# Editing a minibinder against a CMP/dCMP-type deaminase domain

The target is a CMP/dCMP-type deaminase domain-containing protein from the Patescibacteria group.

Target sequence: MKKDFKKRPSWDKYFMNIAELISYRATCLDRKFGAVIIDNNSKRILSTGYNGSPNKLPHCNDKGCKEINDHCVRTIHAEQNAIIQLAKYGGSNNIDKEKNIFIYLFGRRPCLLCVKILINYGVKKIIFKNSNPPRYGHRKEDEFADEMLKQSHIELIEYNE

Starting binder sequence: DLYEGYYVDPRFVQMVRQGPDEALVIITIFDKDGEPYDFLAAFIPLAEAQAIMRDPDKLRAYVEQAIKENQ

Co-folded model of the target and the binder:
Amino acid sequence: MKKDFKKRPSWDKYFMNIAELISYRATCLDRKFGAVIIDNNSKRILSTGYNGSPNKLPHCNDKGCKEINDHCVRTIHAEQNAIIQLAKYGGSNNIDKEKNIFIYLFGRRPCLLCVKILINYGVKKIIFKNSNPPRYGHRKEDEFADEMLKQSHIELIEYNE
Amino acid sequence: DLYEGYYVDPRFVQMVRQGPDEALVIITIFDKDGEPYDFLAAFIPLAEAQAIMRDPDKLRAYVEQAIKENQ
């Protein structure tokens, strides 16, 4: 039985490396996430985002983490910030033409809330690279997120290089 | 802009806004086979980035300076 191995596209490596660069701007002292949203037809970047406090509010690296139930609650997720940036400044006419929109996430797979946001925005593919320790206790949420992505015909792909 | 078999394509010098007053400017470096090899990136004031992107001479100067600074 033969296995065919596809060469990983160099564009996936390129965009994931940019998402990693973006993550270095994150203001969370514990976890750094970066996001890059592209038009895969043109290979152009539509928006970027990193996890950070809302504008004009204290950041974790200035005032320390604000933790509730052992979770930082000060920051907005990288993918959320990328979507907000795109909605404010991006080319909305691309959305009306059923564009081939991909998002690259450096840090961890998207949480259930972020998956719902990405579905409503209309992304076609989510590529993520793990750079933070796995989190136990999220299996049920991740399973439901996977179900929602499958029902929405959105690919979730782990980047392993 | 040829550079030891690597090149910059002006269509892949991109500005991405980062809030009201800042932009990320990304210069893609391609290898001789046309594949993306690396990038140069900086967060700069939005007005400066917009001026660079509107003027081909300023764009060339910015790219040349960025390459020089990273050699």

Every structure and outcome here reflects a computed prediction of the interface rather than a laboratory measurement.

## E22A/F39Y

E22A/F39Y is predicted to weaken binding relative to the starting binder, our first parent sequence. Alanine at position 22, in the binder's second strand, gives up a salt bridge to target R25. In the third strand, binder F39 lies against the helical target residues Y14, N17, I18 and L21, and tyrosine loses the L21 contact. Either edit could be responsible.

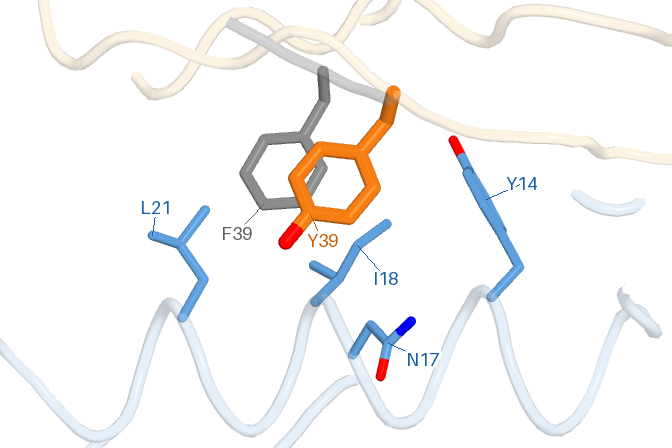
F39Y beside target Y14, N17, I18 and L21, with the old side chain in gray, the new one in orange and target residues in blue. These views use one predicted model apiece and draw its polar contacts as dashes; the discussion ignores those that don't recur across predictions.

## F12H/R17E/T28S/F43W

This variant comes out behind in the prediction. Histidine loses the hold that binder loop residue F12 has on target W11 and K43. Binder S28 still hydrogen-bonds to target Y14 but, lacking threonine's methyl group, no longer nestles against it. Binder E17 keeps the contacts with target Q85 and Y89, while binder W43 extends from target R25 to L21 and I22. The binder also settles differently, gaining a salt bridge from its D31 to target R8 and separating its I26 from target I18. No single edit can be blamed.

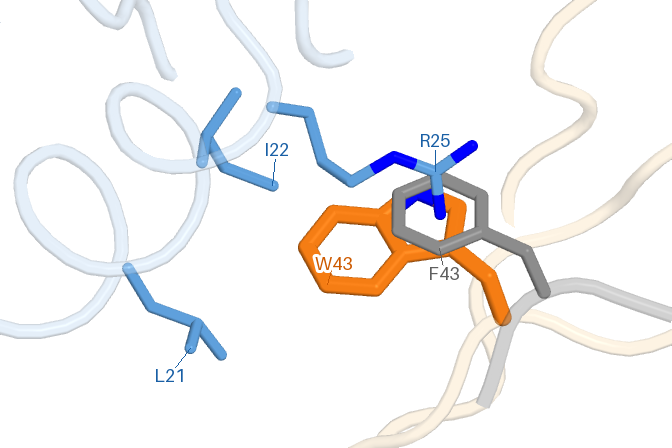
F43W with target L21, I22 and R25.

## F12R/A47S

Predicted binding weakens with F12R/A47S. Position 47, in a binder helix, makes no lasting contact either way. Arginine at binder position 12 lets go of target W11 and K43, and other contacts disappear too: binder R11 with target R44, binder I26 with target I18, and binder F30 with target W11. A positive side chain is plausibly a poor substitute for a ring lying between a tryptophan and a lysine.

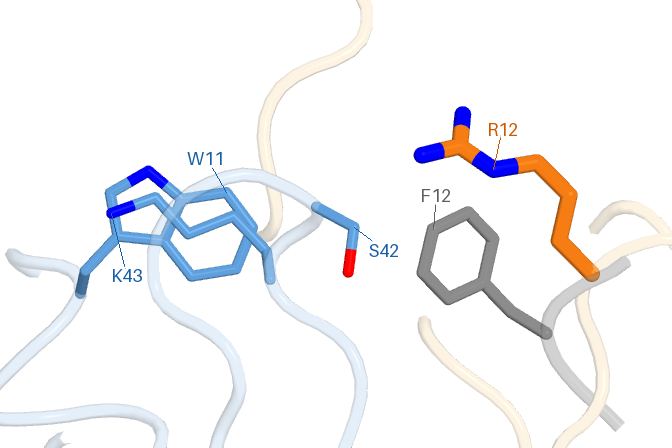
F12R with target W11, S42 and K43.

## F30I/E35Q/P36I/F43Y

Together these edits fall far behind in the prediction. Binder F30, in the second strand, touches target W11, whereas the shorter isoleucine does not. In the following loop, binder Q35 meets target R8, and binder I36 keeps target W11 and Y14 but loses S10. Binder Y43 stays against target R25. The binder moves, and its F12 also leaves target W11 and K43. Losing both phenylalanine contacts with that tryptophan may explain much of the drop.

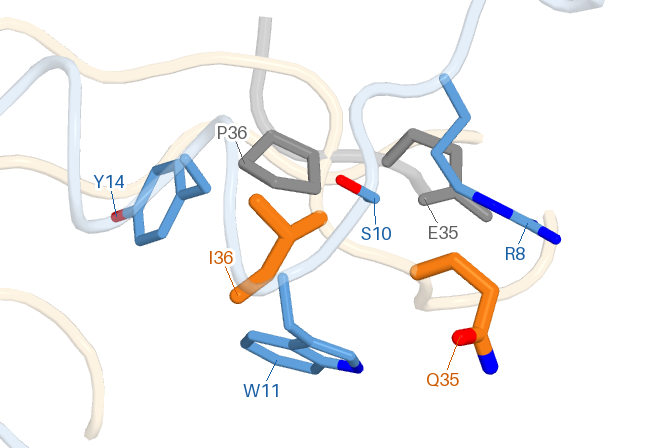
P36I and E35Q with target R8, S10, W11 and Y14.

## F43W

On its own, F43W is predicted to strengthen binding. Phenylalanine at this third-strand position reaches only target R25, while the larger indole also covers L21 and I22 on the same helix. Burying more of this hydrophobic surface is the likely benefit. The earlier variant containing F43W therefore probably suffered from its other edits. W43 is carried forward in the new parent sequence.

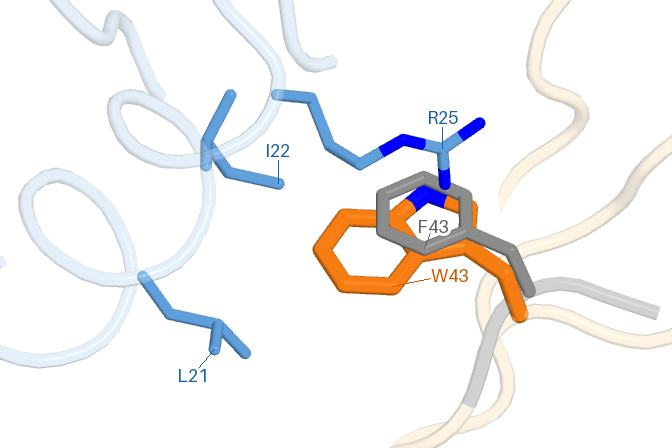
F43W alongside target L21, I22 and R25.

## V16I/R17Q/E22Q/E35R

This combination comes out ahead in the prediction. In the binder's first strand, I16 keeps valine's contacts with target I45 and S47, perhaps filling the space better, and Q17 remains against target Y89. Binder Q22 trades the salt bridge with target R25 for a hydrogen bond. Binder R35 gives up a hydrogen bond to target S10 and rests on P9, bringing its positive charge close to target R8. The contacts do not single out a source of the gain. All of these edits enter the parent sequence.

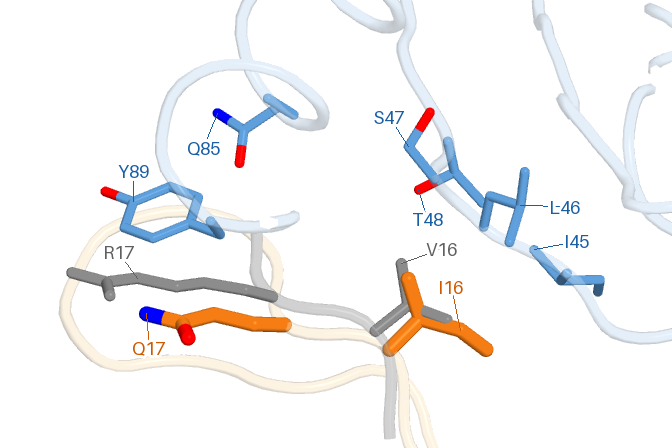
V16I and R17Q with target I45, L46, S47, T48, Q85 and Y89.

## L24F

L24F is predicted to weaken binding sharply. Binder L24, in the second strand, only grazes target I22 and T48, whereas phenylalanine presses against I18, L21 and I22, and binder I26 newly meets target I45. These added contacts do not explain the loss. The ring may crowd a surface already shared by binder F39 and W43.

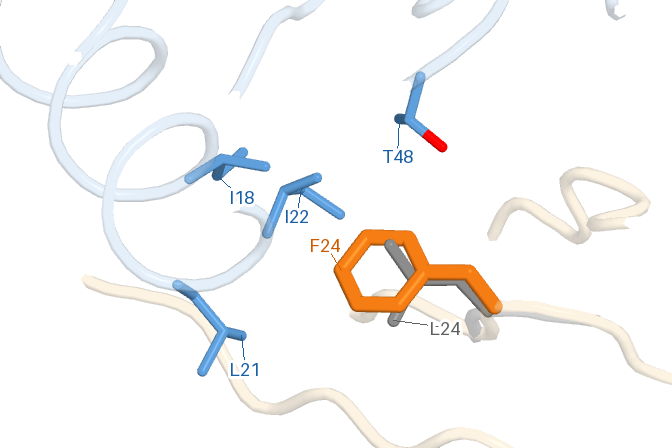
L24F with target I18, L21, I22 and T48.

## D38I

The prediction puts D38I far behind the parent sequence. Aspartate in the binder's third strand merely brushes target Y14, while isoleucine engages K2 and D4 near the target's N-terminus. Nearby binder residues make new contacts with target F5 and R8, but binder F12 loses target W11 and binder R35 loses target P9. Recruiting the terminal segment may come at the expense of more useful packing.

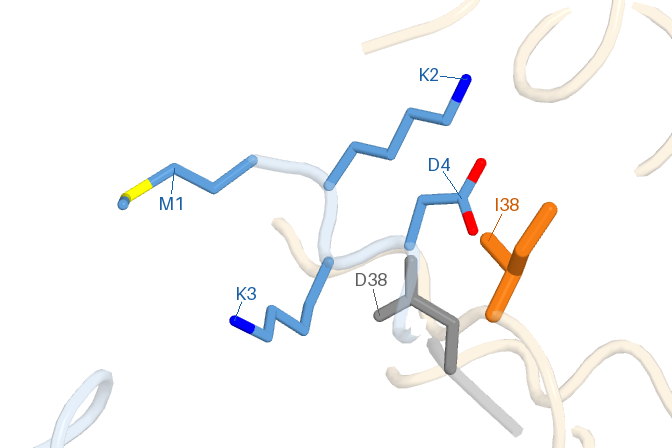
D38I with target M1, K2, K3 and D4.

## F12R/I16Q/Q17R/P20E

Predicted binding is much weaker for this variant. In the parent sequence, binder F12 contacts target W11 and K43, binder I16 contacts target I45 and S47, and binder Q17 and, faintly, P20 touch target Y89. The variant cannot be placed reliably on the target, so its contacts are unknown. Making both hydrophobic positions 12 and 16 polar is a plausible cause.

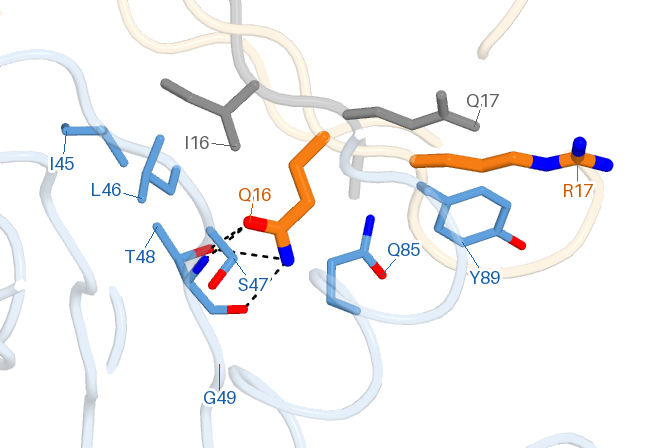
I16Q and Q17R with target I45, L46, S47, T48, G49, Q85 and Y89.

## D31I

D31I comes out behind in the prediction. Both side chains at this binder loop position only skim target P9, so the added hydrophobicity finds little to cover. Elsewhere, binder F12 loses target W11. The effect may be indirect, through the shape of the loop.

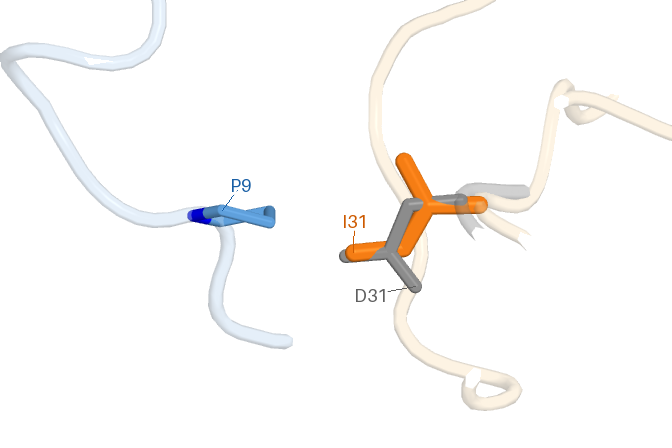
D31I near target P9.

## R11Y

R11Y leaves predicted binding essentially unchanged. This binder loop residue hydrogen-bonds to target R44 through its backbone, which tyrosine can do equally well. The ring also leans on R44, without evident benefit. The parent sequence keeps R11.

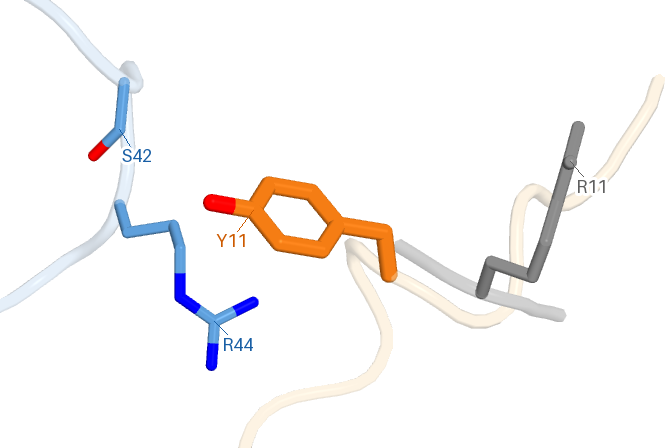
R11Y with target S42 and R44.

## Y6H/F12L/F30M/D38E

A large loss of predicted binding follows these edits. Binder H6 gives up a faint contact with target F5, and binder E38 stays marginal to target Y14. Binder L12 loses target W11 and K43, and binder M30 also loses W11. Both replacements are hydrophobic, which suggests that these positions need the size or flat shape of a ring, although neither edit is tested alone.

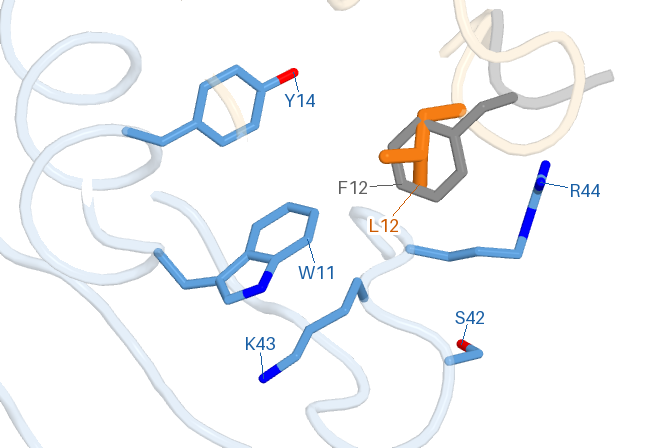
F12L with target W11, Y14, S42, K43 and R44.

## Q14I/I29F

Q14I/I29F lands far behind in the prediction, and no dependable bound arrangement emerges. Binder Q14, in the first strand, lies along target R44 and I45 and hydrogen-bonds to the I45 backbone, which an isoleucine side chain cannot do. Binder I29 has no persistent target contact, so a bulkier residue there might instead disturb the binder's own fold. The two explanations cannot be separated.

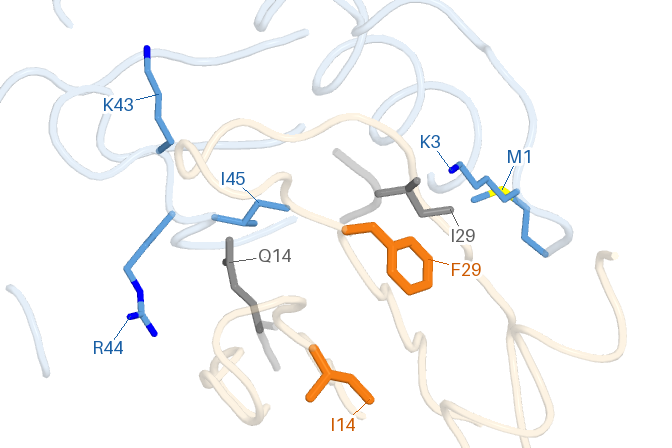
Q14I and I29F with target M1, K3, K43, R44 and I45.

## Y6K/I16Q/Q22E/P36E

This set is predicted to weaken binding greatly, leaving the binder's placement uncertain. Binder Y6 is peripheral, and Q22E restores the original residue opposite target R25. The other edits put polar groups where binder I16 meets target I45 and S47 and where binder P36 meets target S10, W11 and Y14. Both variants containing I16Q lack a reliable placement, which casts suspicion on that edit without isolating it.

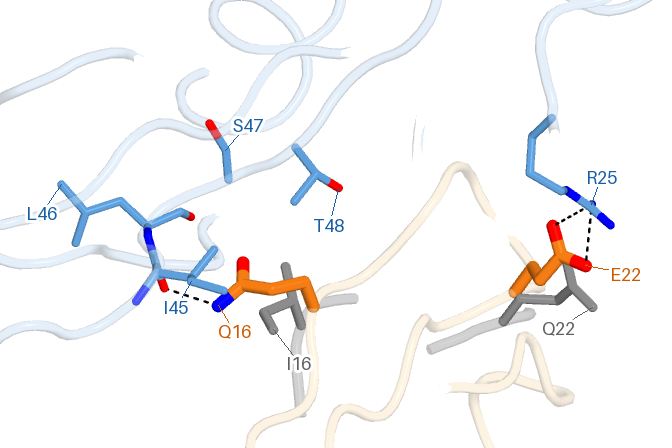
I16Q and Q22E with target R25, I45, L46, S47 and T48.

## F39Y

Tested alone, F39Y comes out far behind in the prediction. Tyrosine touches the same target residues as phenylalanine, Y14, N17, I18 and L21, so the contacts offer no explanation. Its hydroxyl may be costly to accommodate against this largely nonpolar surface. That would also fit the decline seen with E22A/F39Y.

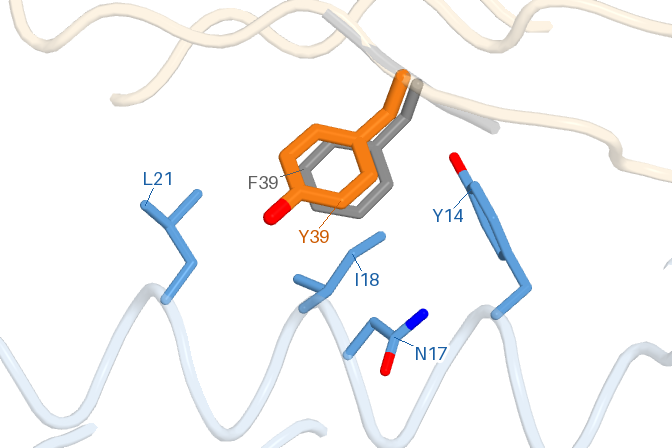
F39Y facing target Y14, N17, I18 and L21.

## D1S/R35G

D1S/R35G is predicted to strengthen binding. The binder's first residue makes no sustained contact as either aspartate or serine. Glycine at binder position 35 retains only a light touch on target P9, but removes the positive charge near target R8. Relief of that repulsion is a reasonable inference, though loop flexibility or D1S could contribute. Both edits join the parent sequence.

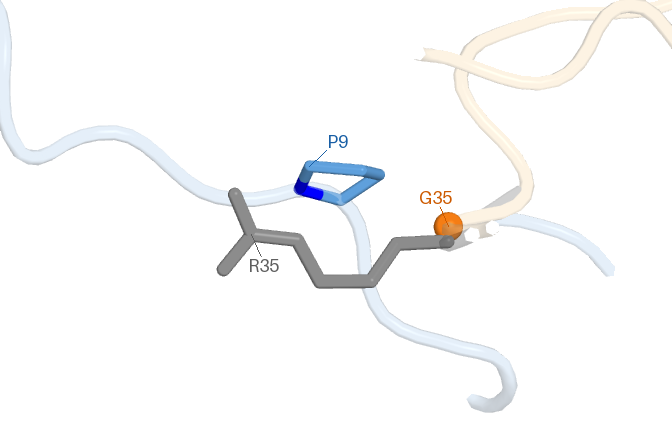
R35G near target P9.

## Q17T/G19N/D31E/G35A

Here the prediction favors the parent sequence over the variant. Binder T17 still meets target Y89, but binder N19 loses the backbone hydrogen bond that glycine makes to target Q85. Binder E31 drifts from target P9, and binder A35 only grazes target R8 and P9. As with D31I, binder F12 also loses target W11, hinting that aspartate at position 31 helps maintain the local arrangement.

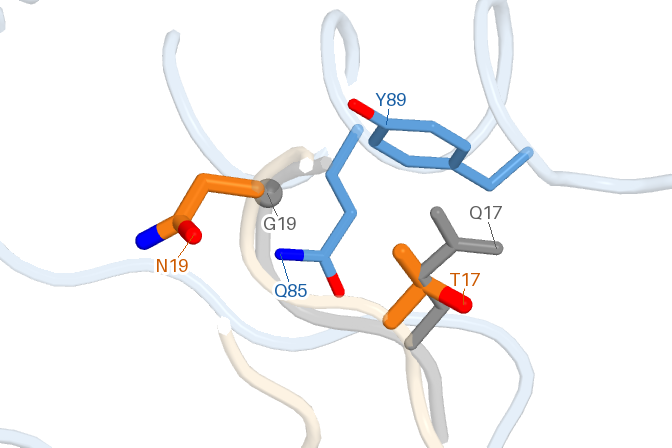
Q17T and G19N with target Q85 and Y89.

## Q18S/G19Q/I26V/Y37H

These edits come out about level in the prediction. Binder S18 loses a hydrogen bond to target T48, and binder Q19 loses the backbone bond to target Q85. Binder V26 touches target I18 more lightly than isoleucine does, and position 37 stays marginal to target P9. These contacts may be dispensable, or the edits may offset one another. None is carried forward.

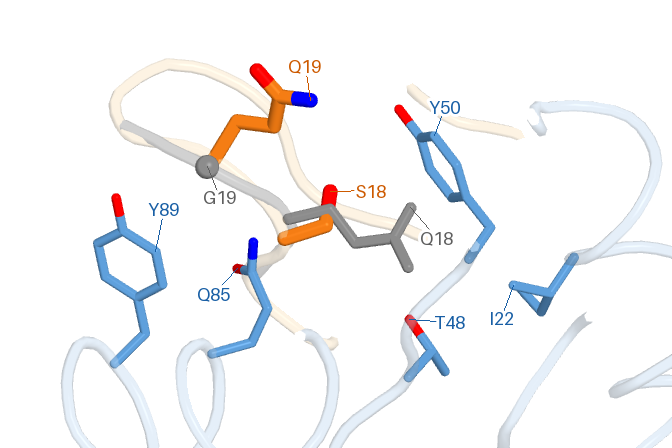
Q18S and G19Q with target I22, T48, Y50, Q85 and Y89.

## The resulting design

The best design overall is the parent sequence established by D1S/R35G. Relative to the starting binder it carries D1S/V16I/R17Q/E22Q/E35G/F43W. It is predicted to bind much more strongly, and its interface is modelled with confidence.

Final binder sequence: SLYEGYYVDPRFVQMIQQGPDQALVIITIFDKDGGPYDFLAAWIPLAEAQAIMRDPDKLRAYVEQAIKENQ

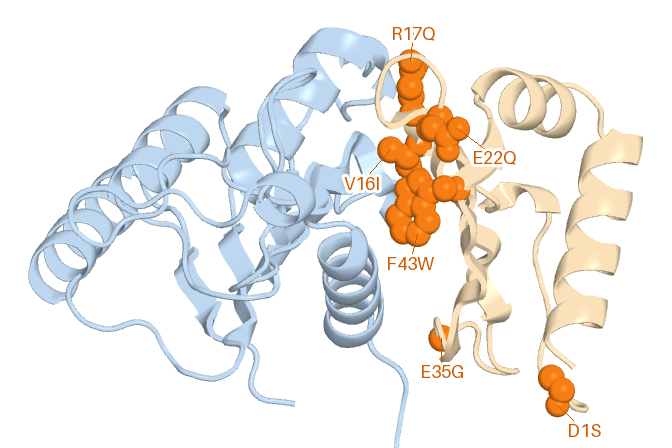
The whole final complex, with the target in pale blue, the binder in pale orange and side chains that differ from the start as orange spheres.

## What this target wants from a binder

The predictions favor aromatic coverage of the target helix running from W11 to R25. The clearest preferences, each supported by a single edit, are tryptophan at binder position 43, over target L21, I22 and R25, and phenylalanine rather than tyrosine at position 39. Combined edits also point to keeping binder F12, F30 and P36 around target W11, and binder T28 against target Y14. Every variant that loses the contact between binder F12 and target W11 comes out behind.

Along the target strand containing R44 to S47, the predictions appear to favor a hydrogen-bonding glutamine at binder position 14 and a branched hydrophobic residue at position 16. Binder position 11 accepts either arginine or tyrosine, and position 22 does not seem to need a salt bridge. Near target R8, a small uncharged residue at binder position 35 appears preferable to arginine.

The predictions argue against phenylalanine at binder position 24, isoleucine in place of the aspartates at 31 and 38, and polar replacements at 12 and 16. Extra contacts alone are no guarantee: the edits that are favored preserve the packing already in place.